# Substitutions in a helical minibinder against translation initiation factor 2 subunit beta

The site on translation initiation factor 2 subunit beta from Thermoprotei poses a mixed chemical problem. Leucine, methionine and aromatic side chains form a nonpolar surface, with glutamates, lysines and arginines alongside. A binder has to cover the greasy part while leaving those charges with either water or a partner.

Target sequence: MSSEKEYVEMLDRLYSKLPEKGRKEGTQSLPNMIILNIGNTTIIRNFAEYCDRIRREDKICMKYLLKELAAPGNVDDKGELVIQGKFSSQVINTLMERFLKAYVECSTCKSLDTILKKEKKSWYIVCLACGAQTPVKPL

The starting binder has 63 residues, with two helices joined by a loop: SPRLERRMRRFLREFERFVSEVEREIEENGGEIDLEEFFRVLRPFMRRFRRLKEEEEREAAAQ

Folding the sequences together gives this model.
């Protein structure tokens, strides 16, 4: 077994043991991310569409994901996120679910119908369903 | 190179130990773990793997 395959399998094993969050809770209208591993890269083909659906700049979503993966990447002209390294769909989905909870979901009513408001050095989640504003740590 | 291969095997052993420790901690705590601490420790491992892979690619490109 190649060293990379061994690493990827251990990473998947690790992520499979993490506490499960309600994966489809409040996300039933979001498209599934289309994730491909090509060579030593991971590509999320519908990344820009996914970000648009949650009303977030792809750069913000990307910054979070790349930081958690400890890997470089970029969004290309087709709206695809290209990440250096092999990462499974389980790893990518887990991290994006954490992003949704941290930066998209309203903590008051649990709606995903929110926007991100930036005022100087402060960021807020503004819920369009209930009107709550929740401070979050800038990326 | 034999030296780079040894470094990769050492890394994989260290990473497996970390994975096993996390699995044990989760079992001992009823399925719970400090996720913030977990990701803080995990990211350096992922960075080390990427560096090792980059070195492998440089050696392959040289010959």
């Amino acid at each position: 077994m190649s060293s990379e395959k061994e690493y990827v399998e251990m990473l998947d094993r690790l992520y499979s043991k993490l506490p499960e969050k309600g994966r489809k809770e409040g996300t039933q209208s979001l498209p599934n991310m289309i994730i491909l591993n090509i060579g030593n890269t991971t590509i999320i083909r519908n990344f820009a569409e996914y970000c648009d659906r949650i009303r977030r700049e792809d750069k913000i979503c990307m910054k979070y994901l790349l930081k958690e993966l400890a890997a470089p990447g970029n969004v290309d002209d087709k709206g695809e996120l290209v990440i250096q390294g092999k990462f499974s769909s389980q790893v990518i989905n887990t991290l994006m679910e954490r992003f949704l909870k941290a930066y998209v979901e309203c903590s008051t009513c649990k709606s995903l119908d929110t926007i991100l408001k930036k005022e100087k050095k402060s960021w807020y989640i503004v819920c369009l369903a209930c009107g709550a504003q929740t401070p979050v740590k800038p990326l | 190179s034999p030296r780079l291969e040894r470094r990769m095997r050492r890394f994989l052993r260290e990473f497996e130990r970390f994975v096993s420790e996390v699995e044990r901690e989760i079992e001992e705590n009823g399925g719970e773990i400090d996720l913030e601490e977990f990701f803080r420790v995990l990211r350096p491992f992922m960075r080390r793997f990427r560096r090792l892979k980059e070195e492998e690619e440089r050696e392959a490109a040289a010959q």

All structures and binding outcomes described here come from computation, not from experiment. Each round makes substitutions in the current lead, which at first is the starting design.

## Round 1: F38Y and R43L

In the binder's second helix, Phe38 rests on target Leu14 and Leu18, and Arg43 forms a salt bridge with target Glu68. The variant ranks lower and is set aside.

Its position on the target is uncertain. A hydroxyl among leucines and the loss of an ion pair are both plausible costs.

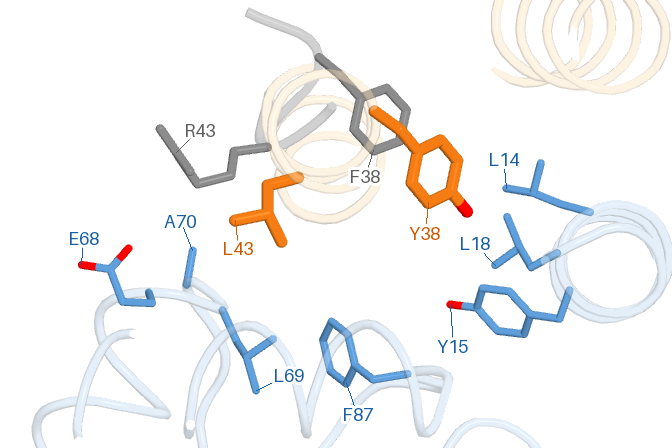
F38Y and R43L near target Leu14, Leu18 and Glu68, with old side chains in gray, new ones in orange and target residues in blue. Only one of the repeated predictions is pictured each time, with dashes for its possible hydrogen bonds; the discussion ignores those that don't recur across predictions.

## Round 2: E23D and F38L

Glu23, in the binder's first helix, lies against target Arg13 and Lys17 and pairs with the arginine's charge. Binder Phe38 covers target Leu14 and Leu18. Predicted binding is weaker, so the lead stays.

No reliable bound structure emerges. Both substitutions keep the general chemistry but shorten the side chain, which suggests that reach matters at one or both positions.

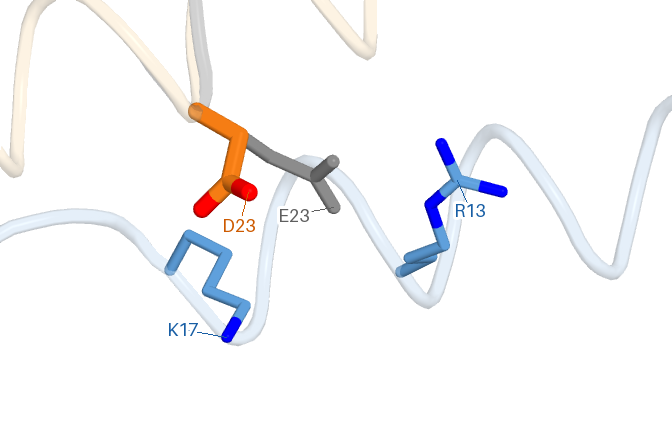
E23D beside target Arg13 and Lys17, with the variant overlaid on the earlier pose.

## Round 3: F15P and F39E

Binder Phe15, in the first helix, contacts target Tyr7, Met10 and Leu11. Binder Phe39, in the second, contacts target Tyr15, Leu95 and Arg98. This pair ranks far worse and is dropped.

The complex cannot be modelled with confidence. Proline probably disturbs the helix as well as removing a ring, and glutamate is a poor replacement for aromatic packing, even near an arginine.

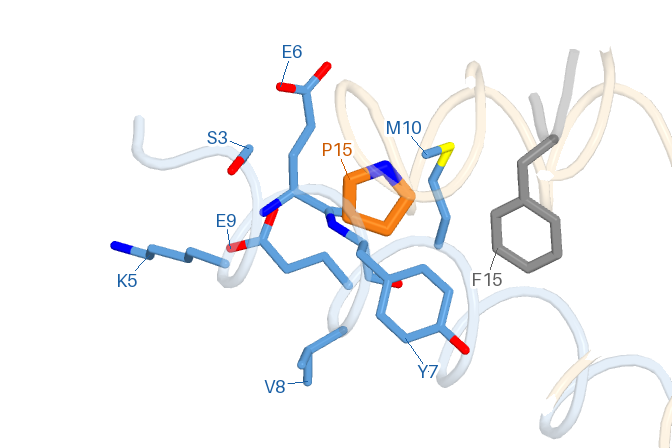
F15P overlaid on the earlier pose, near target Glu6, Tyr7 and Met10.

## Round 4: E5M and L12N

Early in the binder's first helix, Glu5 has no lasting target contact, while Leu12 sits against target Ser3, Tyr7 and Met10. Predicted affinity increases, and the variant becomes the current lead.

Binder Asn12 hydrogen-bonds to target Glu6 and the backbone of Ser3 while still touching Met10. Binder Met5 only grazes target Ser3. Elsewhere, binder Arg50 and Lys53 gain packing on target Ala71 and Glu4, respectively. An amide plausibly suits this polar edge, although neither substitution is tested alone.

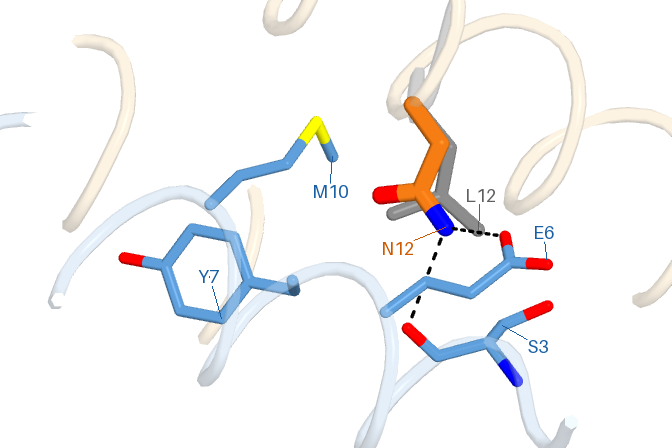
L12N among target Ser3, Glu6, Tyr7 and Met10.

## Round 5: N12L and F38V

Binder Asn12 holds the hydrogen bonds to target Ser3 and Glu6, and binder Phe38 spans target Leu14 and Leu18. The result ranks worse than the current lead and is not kept.

The binder shifts. Its Leu12 recovers the earlier packing without the hydrogen bonds, and Val38 scarcely reaches target Leu18. Binder Phe18 and Phe39 also lose packing, though new contacts form with target Arg13. Lost hydrogen bonds and thinner nonpolar cover may both contribute.

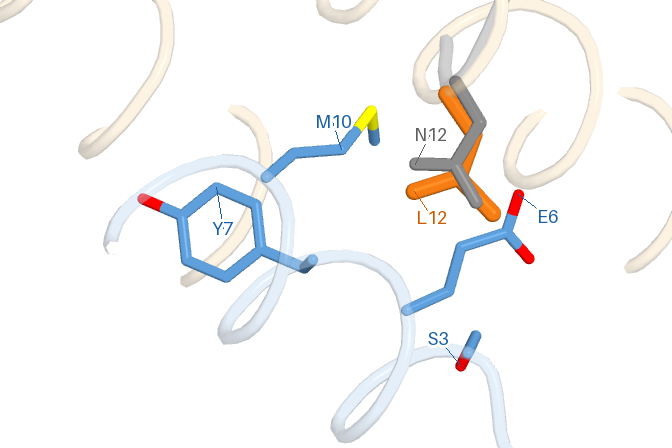
N12L near target Ser3, Glu6, Tyr7 and Met10, with the old binder superposed on the new pose.

## Round 6: E16R and E23Y

On the binder's first helix, Glu16 lies against target Met10, and Glu23 pairs with target Arg13 beside Lys17. Predicted binding is much weaker, and both glutamates stay.

The bound arrangement is unresolved. Removing two acids and adding an arginine likely makes this face too positive for the target's basic patch.

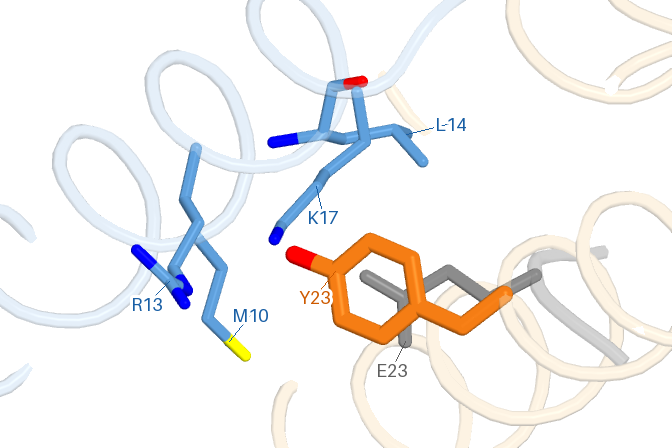
E23Y near target Met10, Arg13, Leu14 and Lys17.

## Round 7: F11H and R47F

Binder Phe11, in the first helix, touches target Tyr7, and binder Arg47, in the second, touches target Ala70. The change is computed to be unfavorable and is discarded.

Both new side chains keep the same partners, so the local contacts do not explain the result. Farther away, binder Phe18 loses target Leu14 and binder Phe39 loses target Tyr15 and Arg98, while polar contacts to target Arg13 appear.

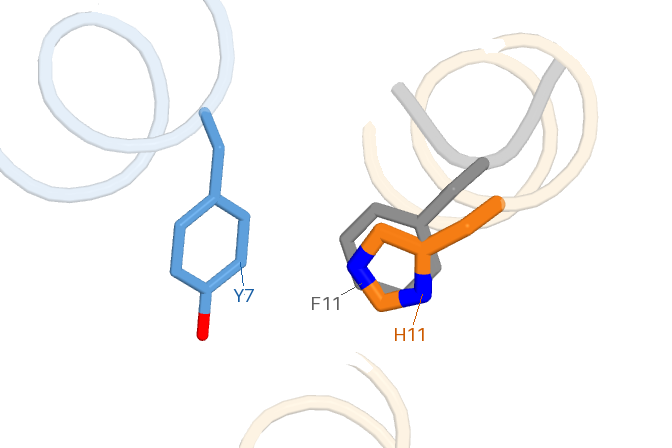
F11H next to target Tyr7.

## Round 8: P2S and F38L

Pro2, at the binder's N-terminal end, has no steady partner on the target. Binder Phe38 lies across target Leu14 and Leu18. Predicted affinity decreases, leaving the lead unchanged.

Binder Ser2 also finds no partner, and Leu38 reaches only target Leu18. Binder Phe18, Ile33 and Met46 lose contacts, while polar links to target Arg13 again form. As in round 2, leucine may be too small at position 38, though an effect of P2S cannot be excluded.

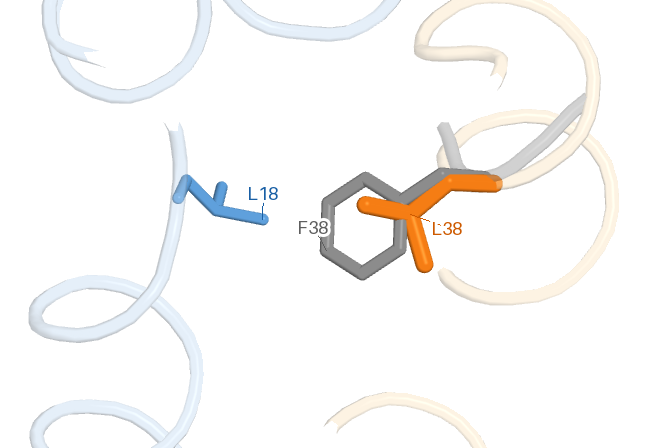
F38L beside target Leu18, with the old binder superposed on the new pose.

## Round 9: M8F and M46E

Binder Met8, in the first helix, touches target Ser3. Binder Met46, in the second, nestles among target Leu11, Leu69 and Phe87. The variant ranks lower and is not carried forward.

Binder Phe8 still meets target Ser3, but the pose moves and Glu46 forms a salt bridge with target Arg55. Binder Arg43 comes close to the like charge of target Arg53, and binder Asn12 loses its hydrogen bond to the target backbone. A carboxylate probably cannot settle in the nonpolar cluster that accommodates methionine.

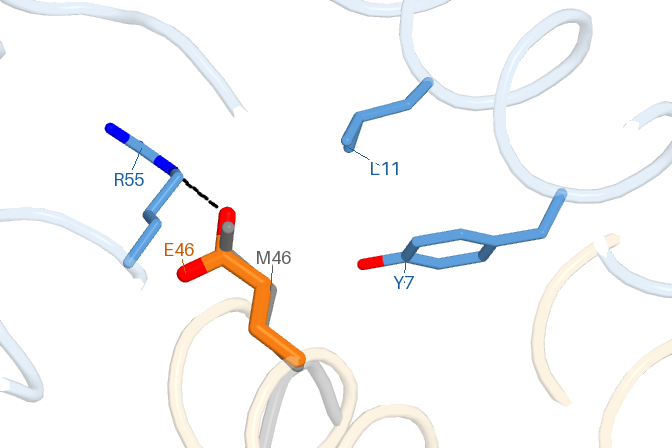
M46E with target Tyr7, Leu11 and Arg55, the old binder superposed on the new pose.

## Round 10: I33T and R50Q

Ile33, in the binder's loop, leans on target Pro19. Arg50, in its second helix, hydrogen-bonds to the backbone of target Ala70 and lies along Ala71 and Pro72. Weaker predicted binding leaves the lead in place.

Binder Thr33 makes no stable contact, and Gln50 only brushes target Ala70 to Pro72 and Gln84. Binder Met46 also loses target Phe87. Both replacements appear too small to hold the target's loops.

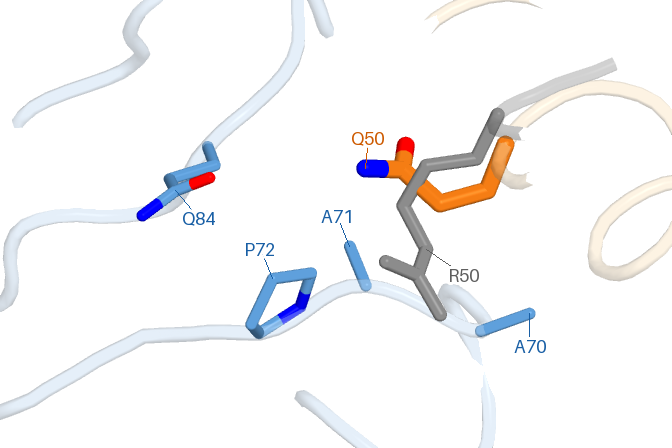
R50Q near target Ala70, Ala71, Pro72 and Gln84.

## Round 11: G31E and F39Y

Gly31, in the binder's loop, lightly touches target Pro19, while binder Phe39 meets target Tyr15, Leu95 and Arg98. Predicted affinity decreases sharply, and neither substitution is kept.

There is no dependable pose to inspect. The loop may need glycine's backbone freedom, or the added hydroxyl may fit poorly against the target.

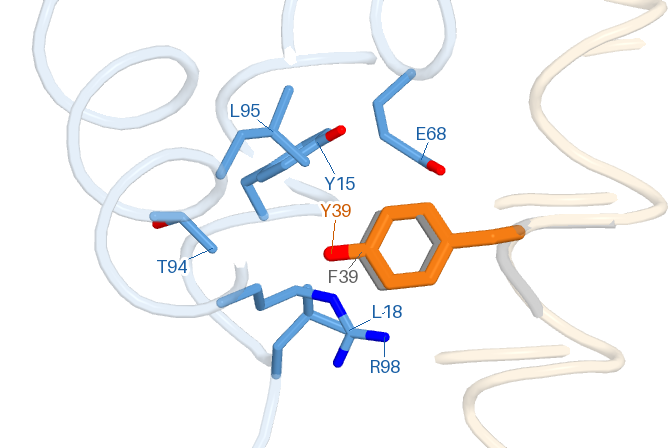
F39Y overlaid on the earlier pose, near target Tyr15, Leu95 and Arg98.

## Round 12: I33L and F38Y

Binder Ile33 contacts target Pro19, and binder Phe38 contacts the neighboring target Leu14 and Leu18. Together the substitutions rank far lower and are dropped.

The binder's placement is again uncertain. Tyrosine at position 38 also accompanies a decline in round 1, consistent with a cost for burying its hydroxyl, but altered branching at position 33 may add to it.

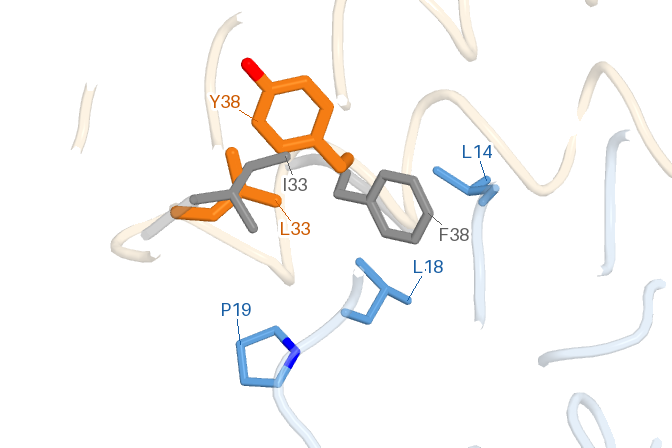
F38Y and I33L by target Leu14, Leu18 and Pro19.

## Round 13: F15H and E32Y

Binder Phe15 sits on target Tyr7, Met10 and Leu11, whereas Glu32 in the binder's loop has no persistent contact. The pair is computed to be strongly unfavorable, so the lead stands.

New contacts cannot be assigned reliably. Histidine is smaller and more polar than phenylalanine and probably suits this greasy patch less well, though the role of E32Y is unknown.

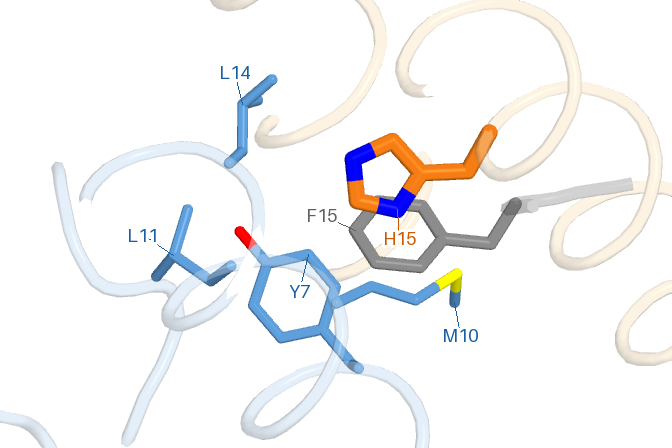
F15H among target Tyr7, Met10, Leu11 and Leu14.

## Round 14: E16Y and G31A

Binder Glu16 rests against target Met10, and binder Gly31 skims target Pro19. The design ranks much worse and is set aside.

No trustworthy complex is obtained. Tyrosine could crowd target Met10, or even a methyl group could strain the binder's loop. Rounds 6 and 11 change these same positions with similarly large losses, but never singly.

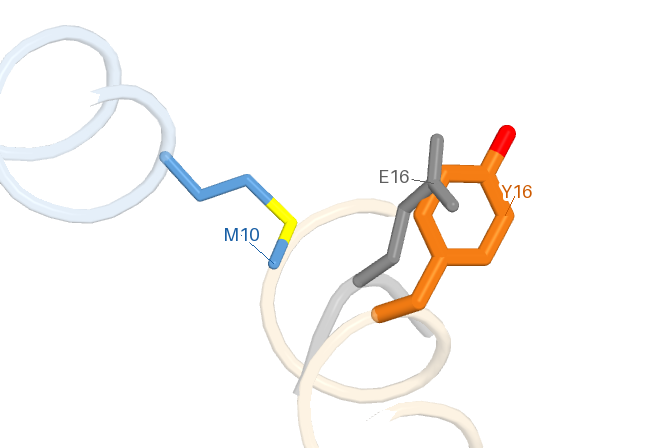
E16Y beside target Met10.

## Round 15: L35E and E57R

Near the start of the binder's second helix, Leu35 makes only glancing contact with target Leu18, Pro19 and Arg98. Near its far end, Glu57 hydrogen-bonds to target Asn40. Predicted binding is much stronger, and this variant becomes the current lead.

Binder Glu35 forms a salt bridge with target Arg98. Binder Arg57 just grazes target Asn40, and binder Phe39 loses target Leu95. Trading a loosely used leucine for an ion pair is a likely benefit, but it is not separated from the effect of E57R.

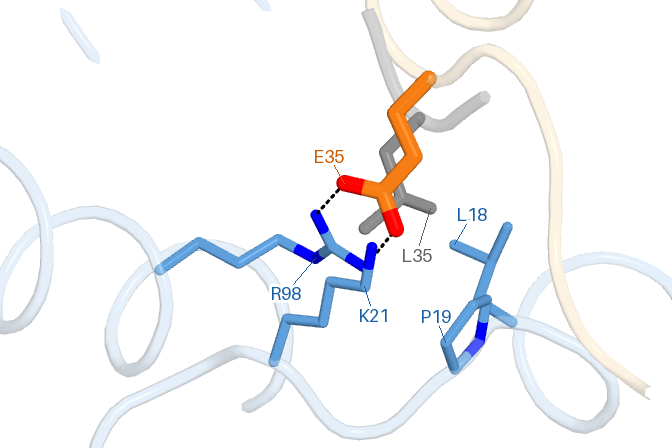
L35E near target Leu18, Pro19, Lys21 and Arg98.

## Round 16: F15M and E35A

Binder Phe15 covers target Tyr7, Met10 and Leu11, and binder Glu35 pairs with target Arg98. The variant ranks far lower than the current lead and is discarded.

Its binding mode is unclear. Alanine cannot form the salt bridge, and flexible methionine lacks the ring's flat surface, so either or both could be responsible.

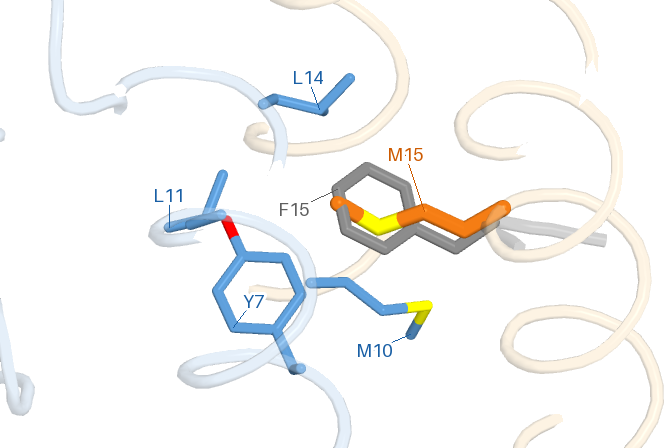
F15M among target Tyr7, Met10, Leu11 and Leu14.

## What this target wants from a binder

The best design is the lead from round 15. It carries E5M, L12N, L35E and E57R, ranks far better than the start, and has a confidently predicted interface.

Final sequence: SPRLMRRMRRFNREFERFVSEVEREIEENGGEIDEEEFFRVLRPFMRRFRRLKEEERREAAAQ

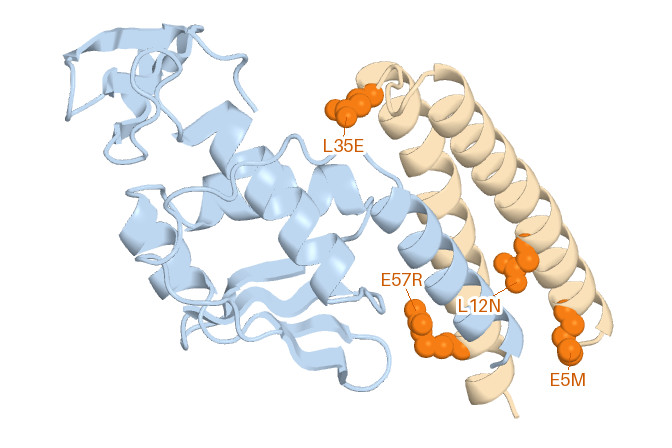
The final complex, with the target in pale blue, the binder in pale orange and side chains that differ from the start as orange spheres.

The predictions favor large nonpolar side chains at the center: binder Phe15 on target Tyr7, Met10 and Leu11, binder Phe38 on target Leu14 and Leu18, and binder Met46 among target Leu11, Leu69 and Phe87. Binder Phe11, Val19, Val22, Phe39, Leu42 and Phe49 extend this packing.

At the rim, they favor matched polar groups with enough reach. Binder Glu23 and Glu35 pair with target Arg13 and Arg98, and binder Arg43 and Lys53 with target Glu68 and Glu4. Binder Asn12 and Arg50 hydrogen-bond to the target backbone.

Because every round changes two positions, the lessons for single residues remain inferences. The predictions argue against shrinking the central side chains or making them polar, adding hydroxyls to binder Phe38 or Phe39, putting proline mid-helix, replacing the loop's Gly31, and giving up the binder's glutamates at positions 16, 23 and 35.